# Antibody design against a Vibrio DUF3024 protein

The target is a DUF3024 domain-containing protein from Vibrio: MPFSKFEHARYNKMLNTFIEELRPPANIRHELDIEGELTNQTIEIRESIARWDRPTEKQYRSVAKITYVRTQQCWRLYWMRASGKWEKYDAFYHLEQALEAVRKDQYGCFWG

The starting antibody Fv, numbered sequentially along each chain: VH: EVQLVESGGGLVQPGGSLRLSCAASGFKIIIDSMHWVRQAPGKGLEWVAGIRVAVGKTYYADSVKGRFTISADTSKNTAYLQMNSLRAEDTAVYYCAREGRFEHGDLDYWGQGTLVTVSS VL: DIQMTQSPSSLSASVGDRVTITCRASQDIDIDLAWYQQKPGKAPKLLISWADRLQSGVPSRFSGSGSGTDFTLTISSLQPEDFATYYCQQNLMSPFTFGQGTKVEIK

In silico complex, binder last:
Amino acid sequence: MPFSKFEHARYNKMLNTFIEELRPPANIRHELDIEGELTNQTIEIRESIARWDRPTEKQYRSVAKITYVRTQQCWRLYWMRASGKWEKYDAFYHLEQALEAVRKDQYGCFWG
Amino acid sequence: EVQLVESGGGLVQPGGSLRLSCAASGFKIIIDSMHWVRQAPGKGLEWVAGIRVAVGKTYYADSVKGRFTISADTSKNTAYLQMNSLRAEDTAVYYCAREGRFEHGDLDYWGQGTLVTVSS
Amino acid sequence: DIQMTQSPSSLSASVGDRVTITCRASQDIDIDLAWYQQKPGKAPKLLISWADRLQSGVPSRFSGSGSGTDFTLTISSLQPEDFATYYCQQNLMSPFTFGQGTKVEIK
């Protein structure tokens, strides 16, 4: 069951606020930036970087995926392993908690 | 070409403080992660601390947590290790190393190391 | 914390020998395992990332294998310049621990 218009706007605002807190200074963003996208009921957070050998081409690295599971009324947080697999990190009742786990990165799974 | 140059090592008394510097060239440290790894005389490698510079996230070994602080100054392209409350067991050669975030995921460039001796 | 245990602690071998070093993680680390070489008086050098990905400029006689908890570094034909100590390191979660090292001596 997709988000209502109001749910989507609320969660997208929360995501955008979180991303702005995490982004590098504006003068660096052409080289490295942090991006977030809410699609359906899933948030994906990525790093983007200009290639040193091809500075006009961007390379993306997945950092976190946060999916709302309506039947469980929770947000499931995943992190990207080197193998390319999404690994379950934890589940939270509130999106704020999942975003804070990504920000704190207690174990170095997201940014380490 | 990527280069890392450590400085700031020396002799210090137990309980004292020391600040190590790692000057980077050939890349911008904000793009990658920076780490400190130490090696006590005749011993193996011990990971000490890391920083993901772009997002300001820091990570520490349990043995140094609360006493050491890793930081970076992107305007100087330099990482630092502030070492407080030093103990004899902190005596080691301290290396800084780069973690390439998009091509690798491991410590692909290392400095030459700087010696820290903690002795009465 | 994830402990990394290497075996053996040291070994002696002749030029041309096949050398195998193992590394065991105390929990599943998938493929987040690197191998480093360190010669006396020098900084470590990255050989292998993600358990089996050879770094640029590393001779093809070096190879890595494994996933989960058990990993292997192999030198297919030992050369005089391979005299060194070898370390594994897990890069799954902080603290990003090293193994204790394996010293390879050439007879």
């Amino acid at each position: 069951m997709p988000f209502s218009k109001f749910e989507h706007a609320r969660y997208n605002k929360m995501l955008n606020t979180f991303i702005e807190e995490l982004r590098p200074p504006a003068n660096i963003r052409h080289e490295l930036d942090i991006e977030g996208e809410l699609t359906n009921q899933t948030i994906e957070i990525r790093e983007s970087i200009a290639r040193w050998d091809r500075p006009t081409e961007k390379q993306y690295r997945s950092v976190a995926k946060i999916t709302y599971v309506r039947t469980q009324q929770c947000w499931r947080l995943y992190w990207m392993r080197a193998s390319g697999k999404w690994e379950k990190y934890d589940a939270f009742y509130h999106l704020e908690q999942a975003l804070e786990a990504v920000r704190k990165d207690q174990y170095g799974c997201f940014w380490g | 070409e990527v280069q890392l140059v450590e400085s700031g090592g020396g002799l210090v008394q137990p309980g004292g403080s020391l600040r190590l510097s790692c000057a980077a060239s050939g890349f911008k440290i904000i793009i990658d992660s920076m780490h400190w790894v130490r090696q006590a005389p005749g011993k193996g490698l011990e990971w000490v601390a890391g920083i993901r510079v772009a997002v300001g996230k820091t990570y520490y070994a349990d043995s140094v947590k609360g006493r050491f602080t890793i930081s970076a100054d992107t305007s100087k392209n330099t990482a630092y290790l502030q070492m407080n409350s030093l103990r004899a067991e902190d005596t080691a050669v301290y290396y800084c190393a780069r973690e390439g975030r998009f091509e690798h995921g491991d410590l692909d460039y290392w400095g030459q190391g700087t010696l820290v001796t903690v002795s009465s | 914390d994830i402990q990394m245990t290497q075996s053996p602690s040291s070994l002696s071998a002749s030029v041309g020998d096949r050398v195998t070093i193992t590394c065991r993680a105390s929990q599943d680390i998938d493929i987040d395992l690197a191998w480093y070489q360190q010669k006396p008086g020098k900084a470590p050098k990255l050989l292998i990332s993600w358990a089996d990905r050879l770094q640029s400029g590393v001779p093809s006689r070096f190879s890595g294998s494994g996933s989960g908890t058990d990993f292997t570094l192999t030198i297919s034909s030992l050369q005089p310049e391979d005299f060194a100590t070898y370390y594994c390191q897990q890069n799954l979660m902080s603290p990003f621990t090293f193994g204790q090292g394996t010293k390879v001596e050439i007879k």

The structures are computed, so every effect on binding is a prediction rather than a measurement.

## CDR-L3 and the first two VH loops

Round 1 mutates VL serine 94 to valine. The serine's backbone hydrogen-bonds to the backbone of target Tyr107. Predicted affinity is essentially unchanged, so the starting design remains the parent, the best design so far. Valine keeps the bond and adds packing against Tyr107, while VH Ile31 loses contact with target Ile49.

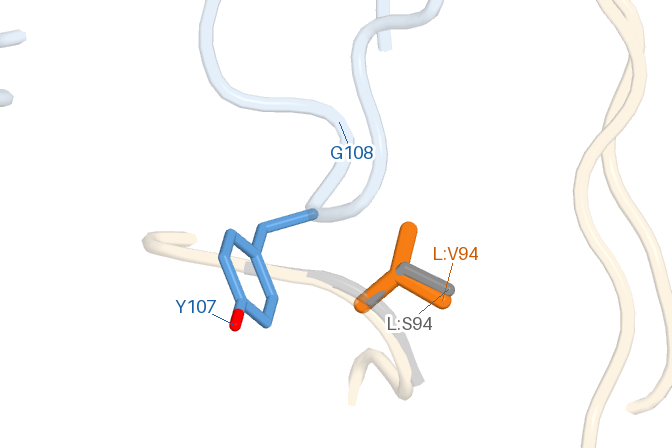
VL serine 94 to valine, with the old side chain gray, the new one orange, and target Tyr107 and Gly108 blue. Dashes in these pictures mark polar contacts in a single prediction; only those that persist from model to model count as bonds in the text.

Round 2 changes VH lysine 28 to glycine in CDR-H1. The lysine lies against target Glu31 and forms a salt bridge with it. The mutant is inferior by the score. Glycine makes no lasting contact, so the missing charge pair is the likely cost.

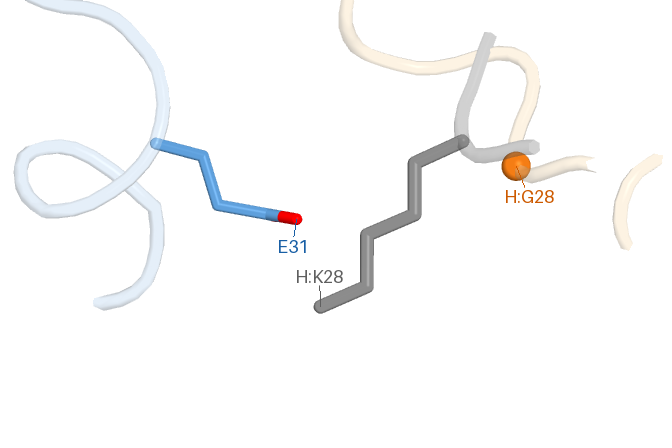
VH lysine 28 to glycine, beside target Glu31.

Round 3 takes VH arginine 52 to isoleucine in CDR-H2. The arginine forms a salt bridge with target Glu47 and rests on Trp111. Predicted affinity is far lower. The complex cannot be modeled reliably, so the new contacts are unknown, but the salt bridge may be an anchor.

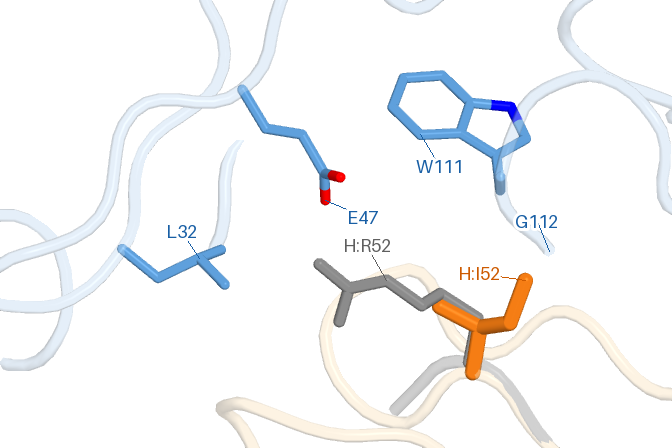
VH arginine 52 to isoleucine, near target Glu47 and Trp111.

Round 4 mutates VL leucine 92 to threonine, replacing a side chain that touches target Trp79. This design is superior by the score and becomes the parent. Threonine trades that packing for a hydrogen bond to target Arg81, suggesting that a small polar group suits this charged neighbor.

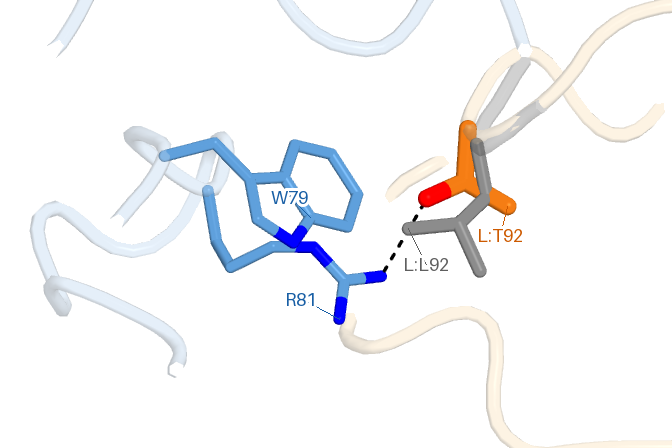
VL leucine 92 to threonine, with target Trp79 and Arg81.

Round 5 changes VL phenylalanine 96 to glycine. The ring sits against target Gly112. Predicted affinity is higher, and the mutation is carried forward. Glycine has no persistent contact, but VH Arg52 gains a hydrogen bond to the backbone of target Trp111. Removing the ring may relieve crowding, though the contacts alone do not establish this.

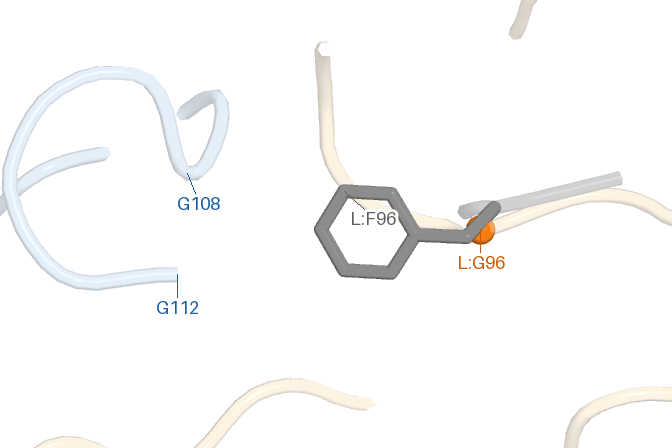
VL phenylalanine 96 to glycine, near target Gly108 and Gly112.

Round 6 takes VH isoleucine 31 to leucine, at a position touching target Glu31. The score is about level, and the parent stays. Leucine also reaches target Leu32, but this extra hydrophobic contact seems to count for little.

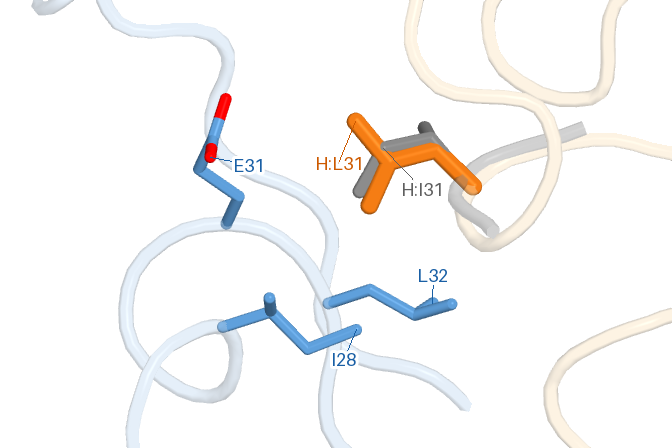
VH isoleucine 31 to leucine, with target Ile28, Glu31 and Leu32.

## CDR-H3 and the VL loops

Round 7 combines VH arginine 101 to threonine with VH glutamate 103 to threonine. Both original residues hydrogen-bond through their backbones to target Arg61. The arginine also bonds to the backbone of target Gly112, and its positive charge lies close to that of Arg61.

The pair is inferior by the score. VH Thr101 only grazes target Glu47, Ile49 and Arg61, VH Thr103 holds no stable contact, and VH Ile31, Arg52 and Phe102 lose contacts too. These losses probably outweigh any relief of repulsion, but neither mutation can be blamed alone.

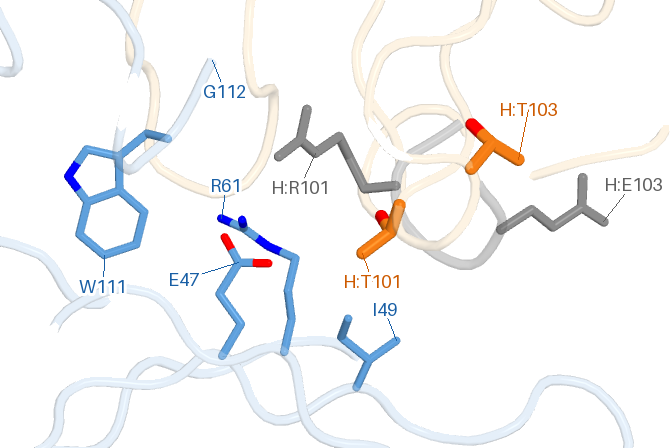
VH arginine 101 to threonine and glutamate 103 to threonine, near target Glu47, Arg61 and Gly112.

Round 8 mutates VL aspartate 30 to asparagine in CDR-L1. The aspartate nestles against target Arg81 and Ser83, hydrogen-bonding to the Ser83 side chain and the backbones of Ala82 and Ser83. Predicted affinity is much lower. Asparagine retains only the Arg81 packing. Its shape is similar, so the network probably needs a charged carboxylate, with both oxygens able to accept hydrogen bonds.

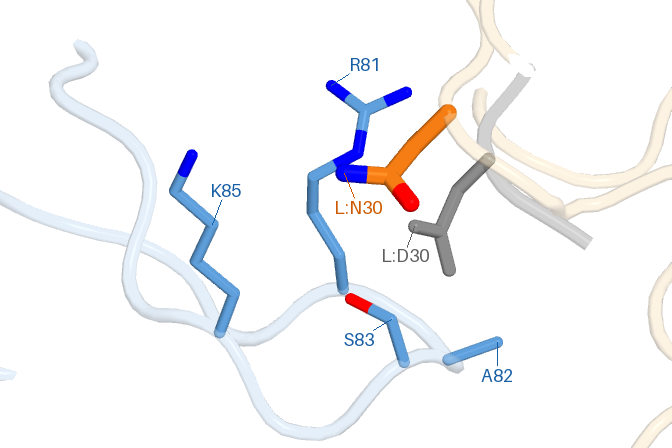
VL aspartate 30 to asparagine, beside target Arg81, Ala82 and Ser83.

Round 9 changes VL methionine 93 to arginine. In the parent, the methionine touches target Cys109. By the score, the mutant is inferior. Arginine merely brushes target Trp79, Glu87, Tyr107 and Cys109, and VL Asp30 loses its bond to target Ala82. A charged group is probably a poor substitute on this largely nonpolar patch.

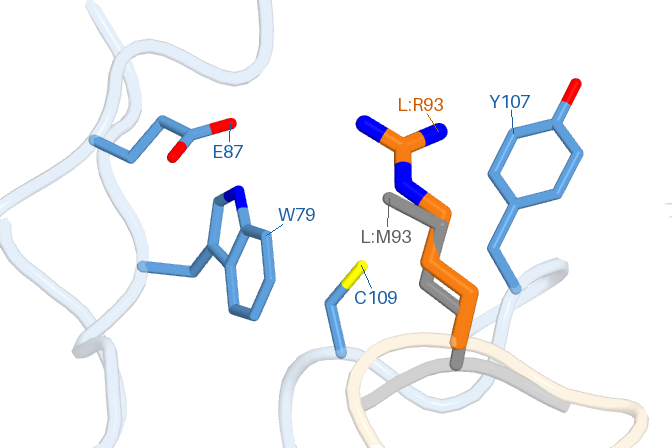
VL methionine 93 to arginine, among target Trp79, Glu87, Tyr107 and Cys109.

Round 10 takes VH arginine 101 to tyrosine, replacing the residue bonded to target Arg61 and Gly112. Predicted affinity hardly moves, and the parent is retained. Tyrosine keeps the backbone bond to Arg61, hydrogen-bonds to target Glu47, and lies against Leu32, Glu47, Ile49 and Arg61. Losing the Gly112 bond and some packing by VH Ala54 and Phe102 may offset those gains.

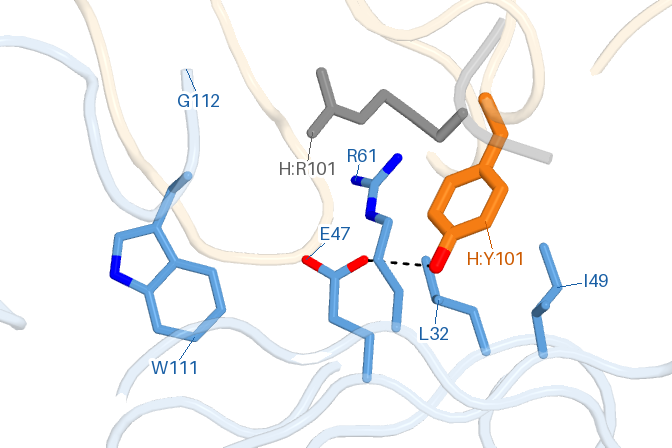
VH arginine 101 to tyrosine, with target Leu32, Glu47, Ile49 and Arg61.

## CDR-L1 and the VH loops

Round 11 pairs VH isoleucine 30 to valine with VL aspartate 30 to leucine. The isoleucine touches target Pro25 and Ile28, while the aspartate bonds to target Ala82 and Ser83. This design is far inferior by the score. Valine contacts target Ile28 and Glu31, and leucine meets target Arg81 and Lys85 without hydrogen bonds. Round 8 makes the lost aspartate a plausible cause, although the two mutations are not separated.

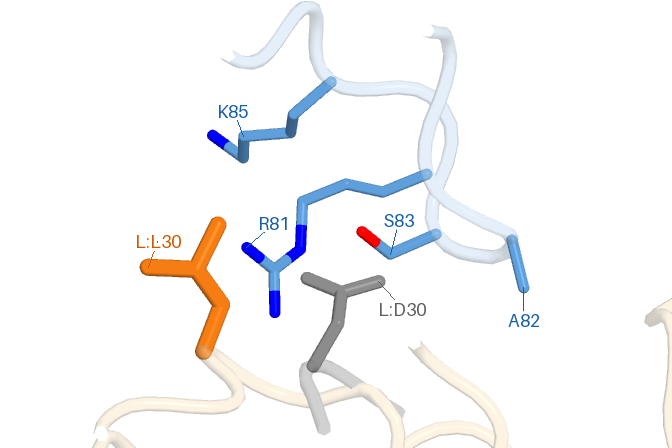
VL aspartate 30 to leucine, near target Arg81, Ala82, Ser83 and Lys85.

Round 12 mutates VH lysine 57 to isoleucine. The lysine rests on target Trp111 and hydrogen-bonds to the backbone of target Arg103. Predicted affinity is similar, so the parent stands. Isoleucine keeps only the Trp111 packing, and VH Arg52 loses its bond to that residue's backbone. Neither hydrogen bond appears essential.

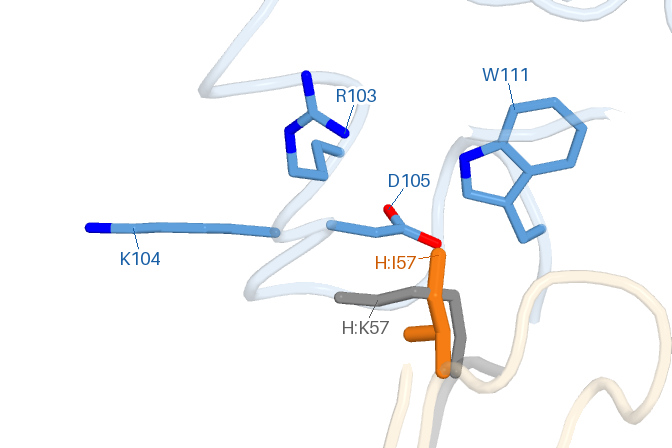
VH lysine 57 to isoleucine, with target Arg103 and Trp111.

Round 13 combines VH lysine 57 to valine with VL isoleucine 29 to valine. The lysine contacts target Arg103 and Trp111, and the isoleucine just skims target Arg81. Predicted affinity is higher, and both mutations enter the parent. VH Val57 sits against Trp111, VL Val29 still only skims Arg81, and VH Arg52 switches from hydrogen bonding to packing with Trp111. These shifts do not clearly explain the gain, and the credit belongs to the pair.

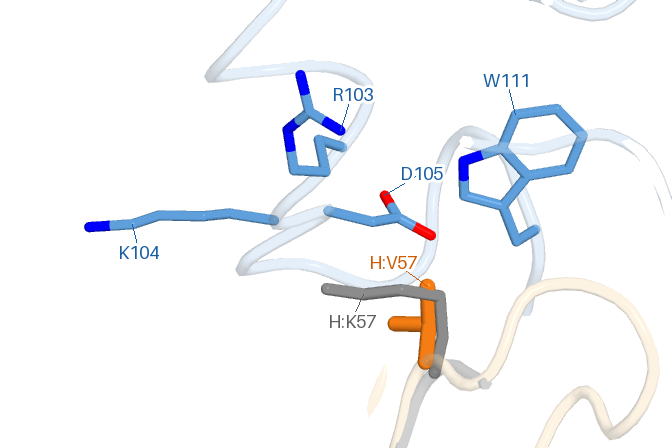
VH lysine 57 to valine, with target Arg103 and Trp111.

Round 14 changes VL aspartate 30 to histidine, again replacing the partner of target Arg81, Ala82 and Ser83. The result is greatly inferior by the score. Histidine touches only Arg81, and a new salt bridge from VL Asp32 to that arginine does not compensate. As with asparagine and leucine, the lost hydrogen bond network is the likely reason.

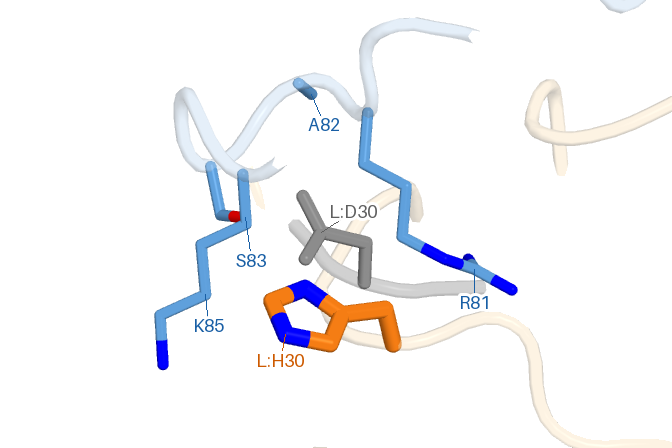
VL aspartate 30 to histidine, beside target Arg81, Ala82 and Ser83.

Round 15 joins VH isoleucine 31 to leucine with VH histidine 104 to arginine. The isoleucine touches target Glu31, whereas the histidine has no regular partner on the target. Predicted affinity stays about the same, and neither mutation is kept. Leucine adds contact with target Leu32, while arginine lies against target Gly112 and bonds to the backbones of Gly108 and Gly112. The contacts do not explain why this brings no benefit.

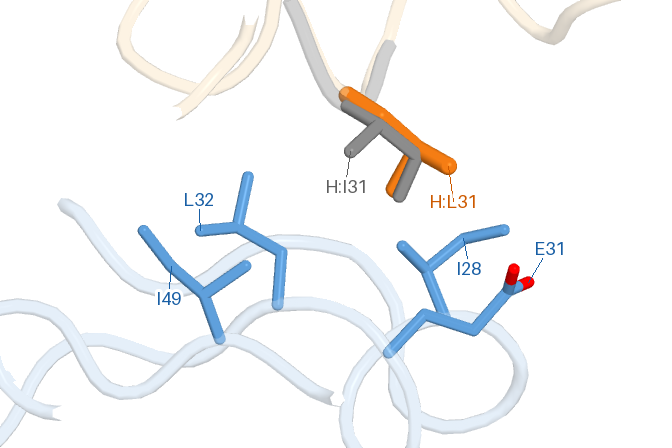
VH isoleucine 31 to leucine, near target Glu31, Leu32 and Ile49.

Round 16 applies VH isoleucine 31 to leucine alone to the current parent, where the isoleucine still touches target Glu31. The two designs are comparable by the score, and the parent stays. Leucine again spans target Glu31 and Leu32. Its neutrality suggests that the arginine in round 15 is also roughly neutral.

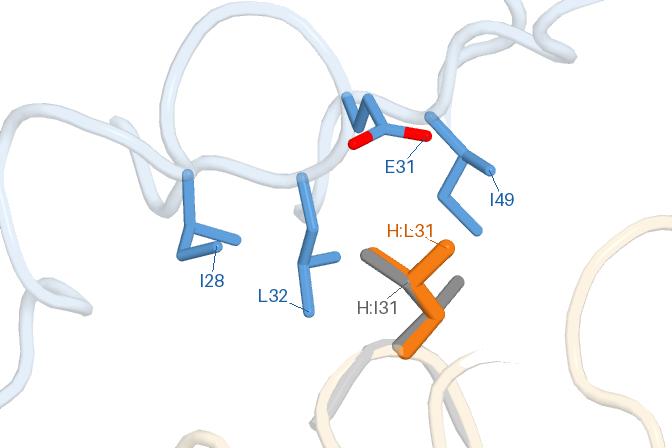
VH isoleucine 31 to leucine, with target Ile28, Glu31 and Leu32.

Round 17 mutates VH valine 55 to phenylalanine. The valine leans on target Trp111. There is no appreciable change in predicted affinity, and valine is retained. The ring keeps that contact and reaches target Ile34, while VH Arg52 regains its bond to the Trp111 backbone. The site seems to accept extra bulk without rewarding it.

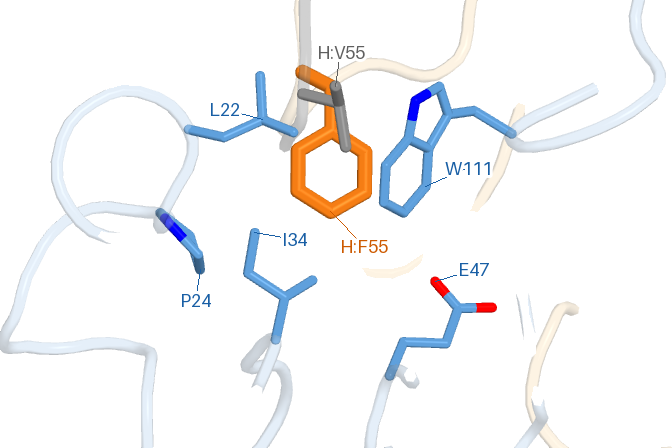
VH valine 55 to phenylalanine, near target Ile34 and Trp111.

## The whole interface

The best design comes from round 13 and carries VH Val57 with VL Val29, Thr92 and Gly96. It is far superior to the start by the score, and its interface is modeled with confidence.

Its sequence: VH: EVQLVESGGGLVQPGGSLRLSCAASGFKIIIDSMHWVRQAPGKGLEWVAGIRVAVGVTYYADSVKGRFTISADTSKNTAYLQMNSLRAEDTAVYYCAREGRFEHGDLDYWGQGTLVTVSS VL: DIQMTQSPSSLSASVGDRVTITCRASQDVDIDLAWYQQKPGKAPKLLISWADRLQSGVPSRFSGSGSGTDFTLTISSLQPEDFATYYCQQNTMSPGTFGQGTKVEIK

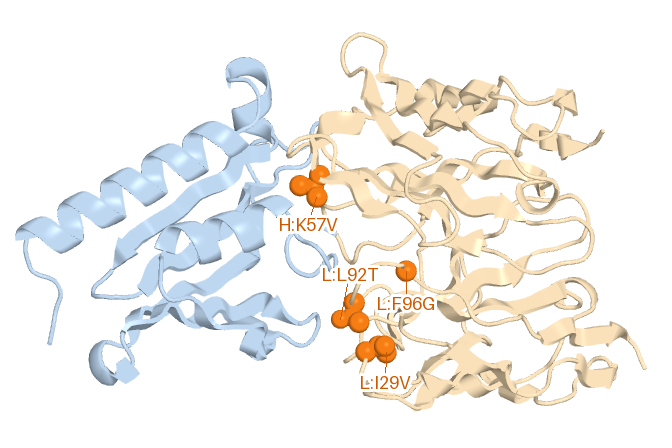
The final complex, with the target pale blue, the binder pale orange, and side chains that differ from the start as orange spheres.

Above all, the predictions favor specific polar partners: aspartate at VL 30 for target Ala82 and Ser83, and arginine at VH 52 for target Glu47. Lysine at VH 28 suits target Glu31, and threonine at VL 92 suits target Arg81.

Around these, they favor methionine over arginine at VL 93, glycine over phenylalanine at VL 96, and the valines at VH 57 and VL 29 taken together. VH Tyr59, against target Asp105, and VH Phe102, against target Ile49 and Gln59, supply broad aromatic contacts, though neither is tested by mutation. VH 101 accepts arginine or tyrosine.

The changes to avoid are those that replace the VL Asp30 carboxylate, break either VH salt bridge, or put threonine at both VH 101 and 103. Extra hydrophobic contact at VH 31, VH 55 or VL 94 is tolerated but leaves predicted affinity about where it is.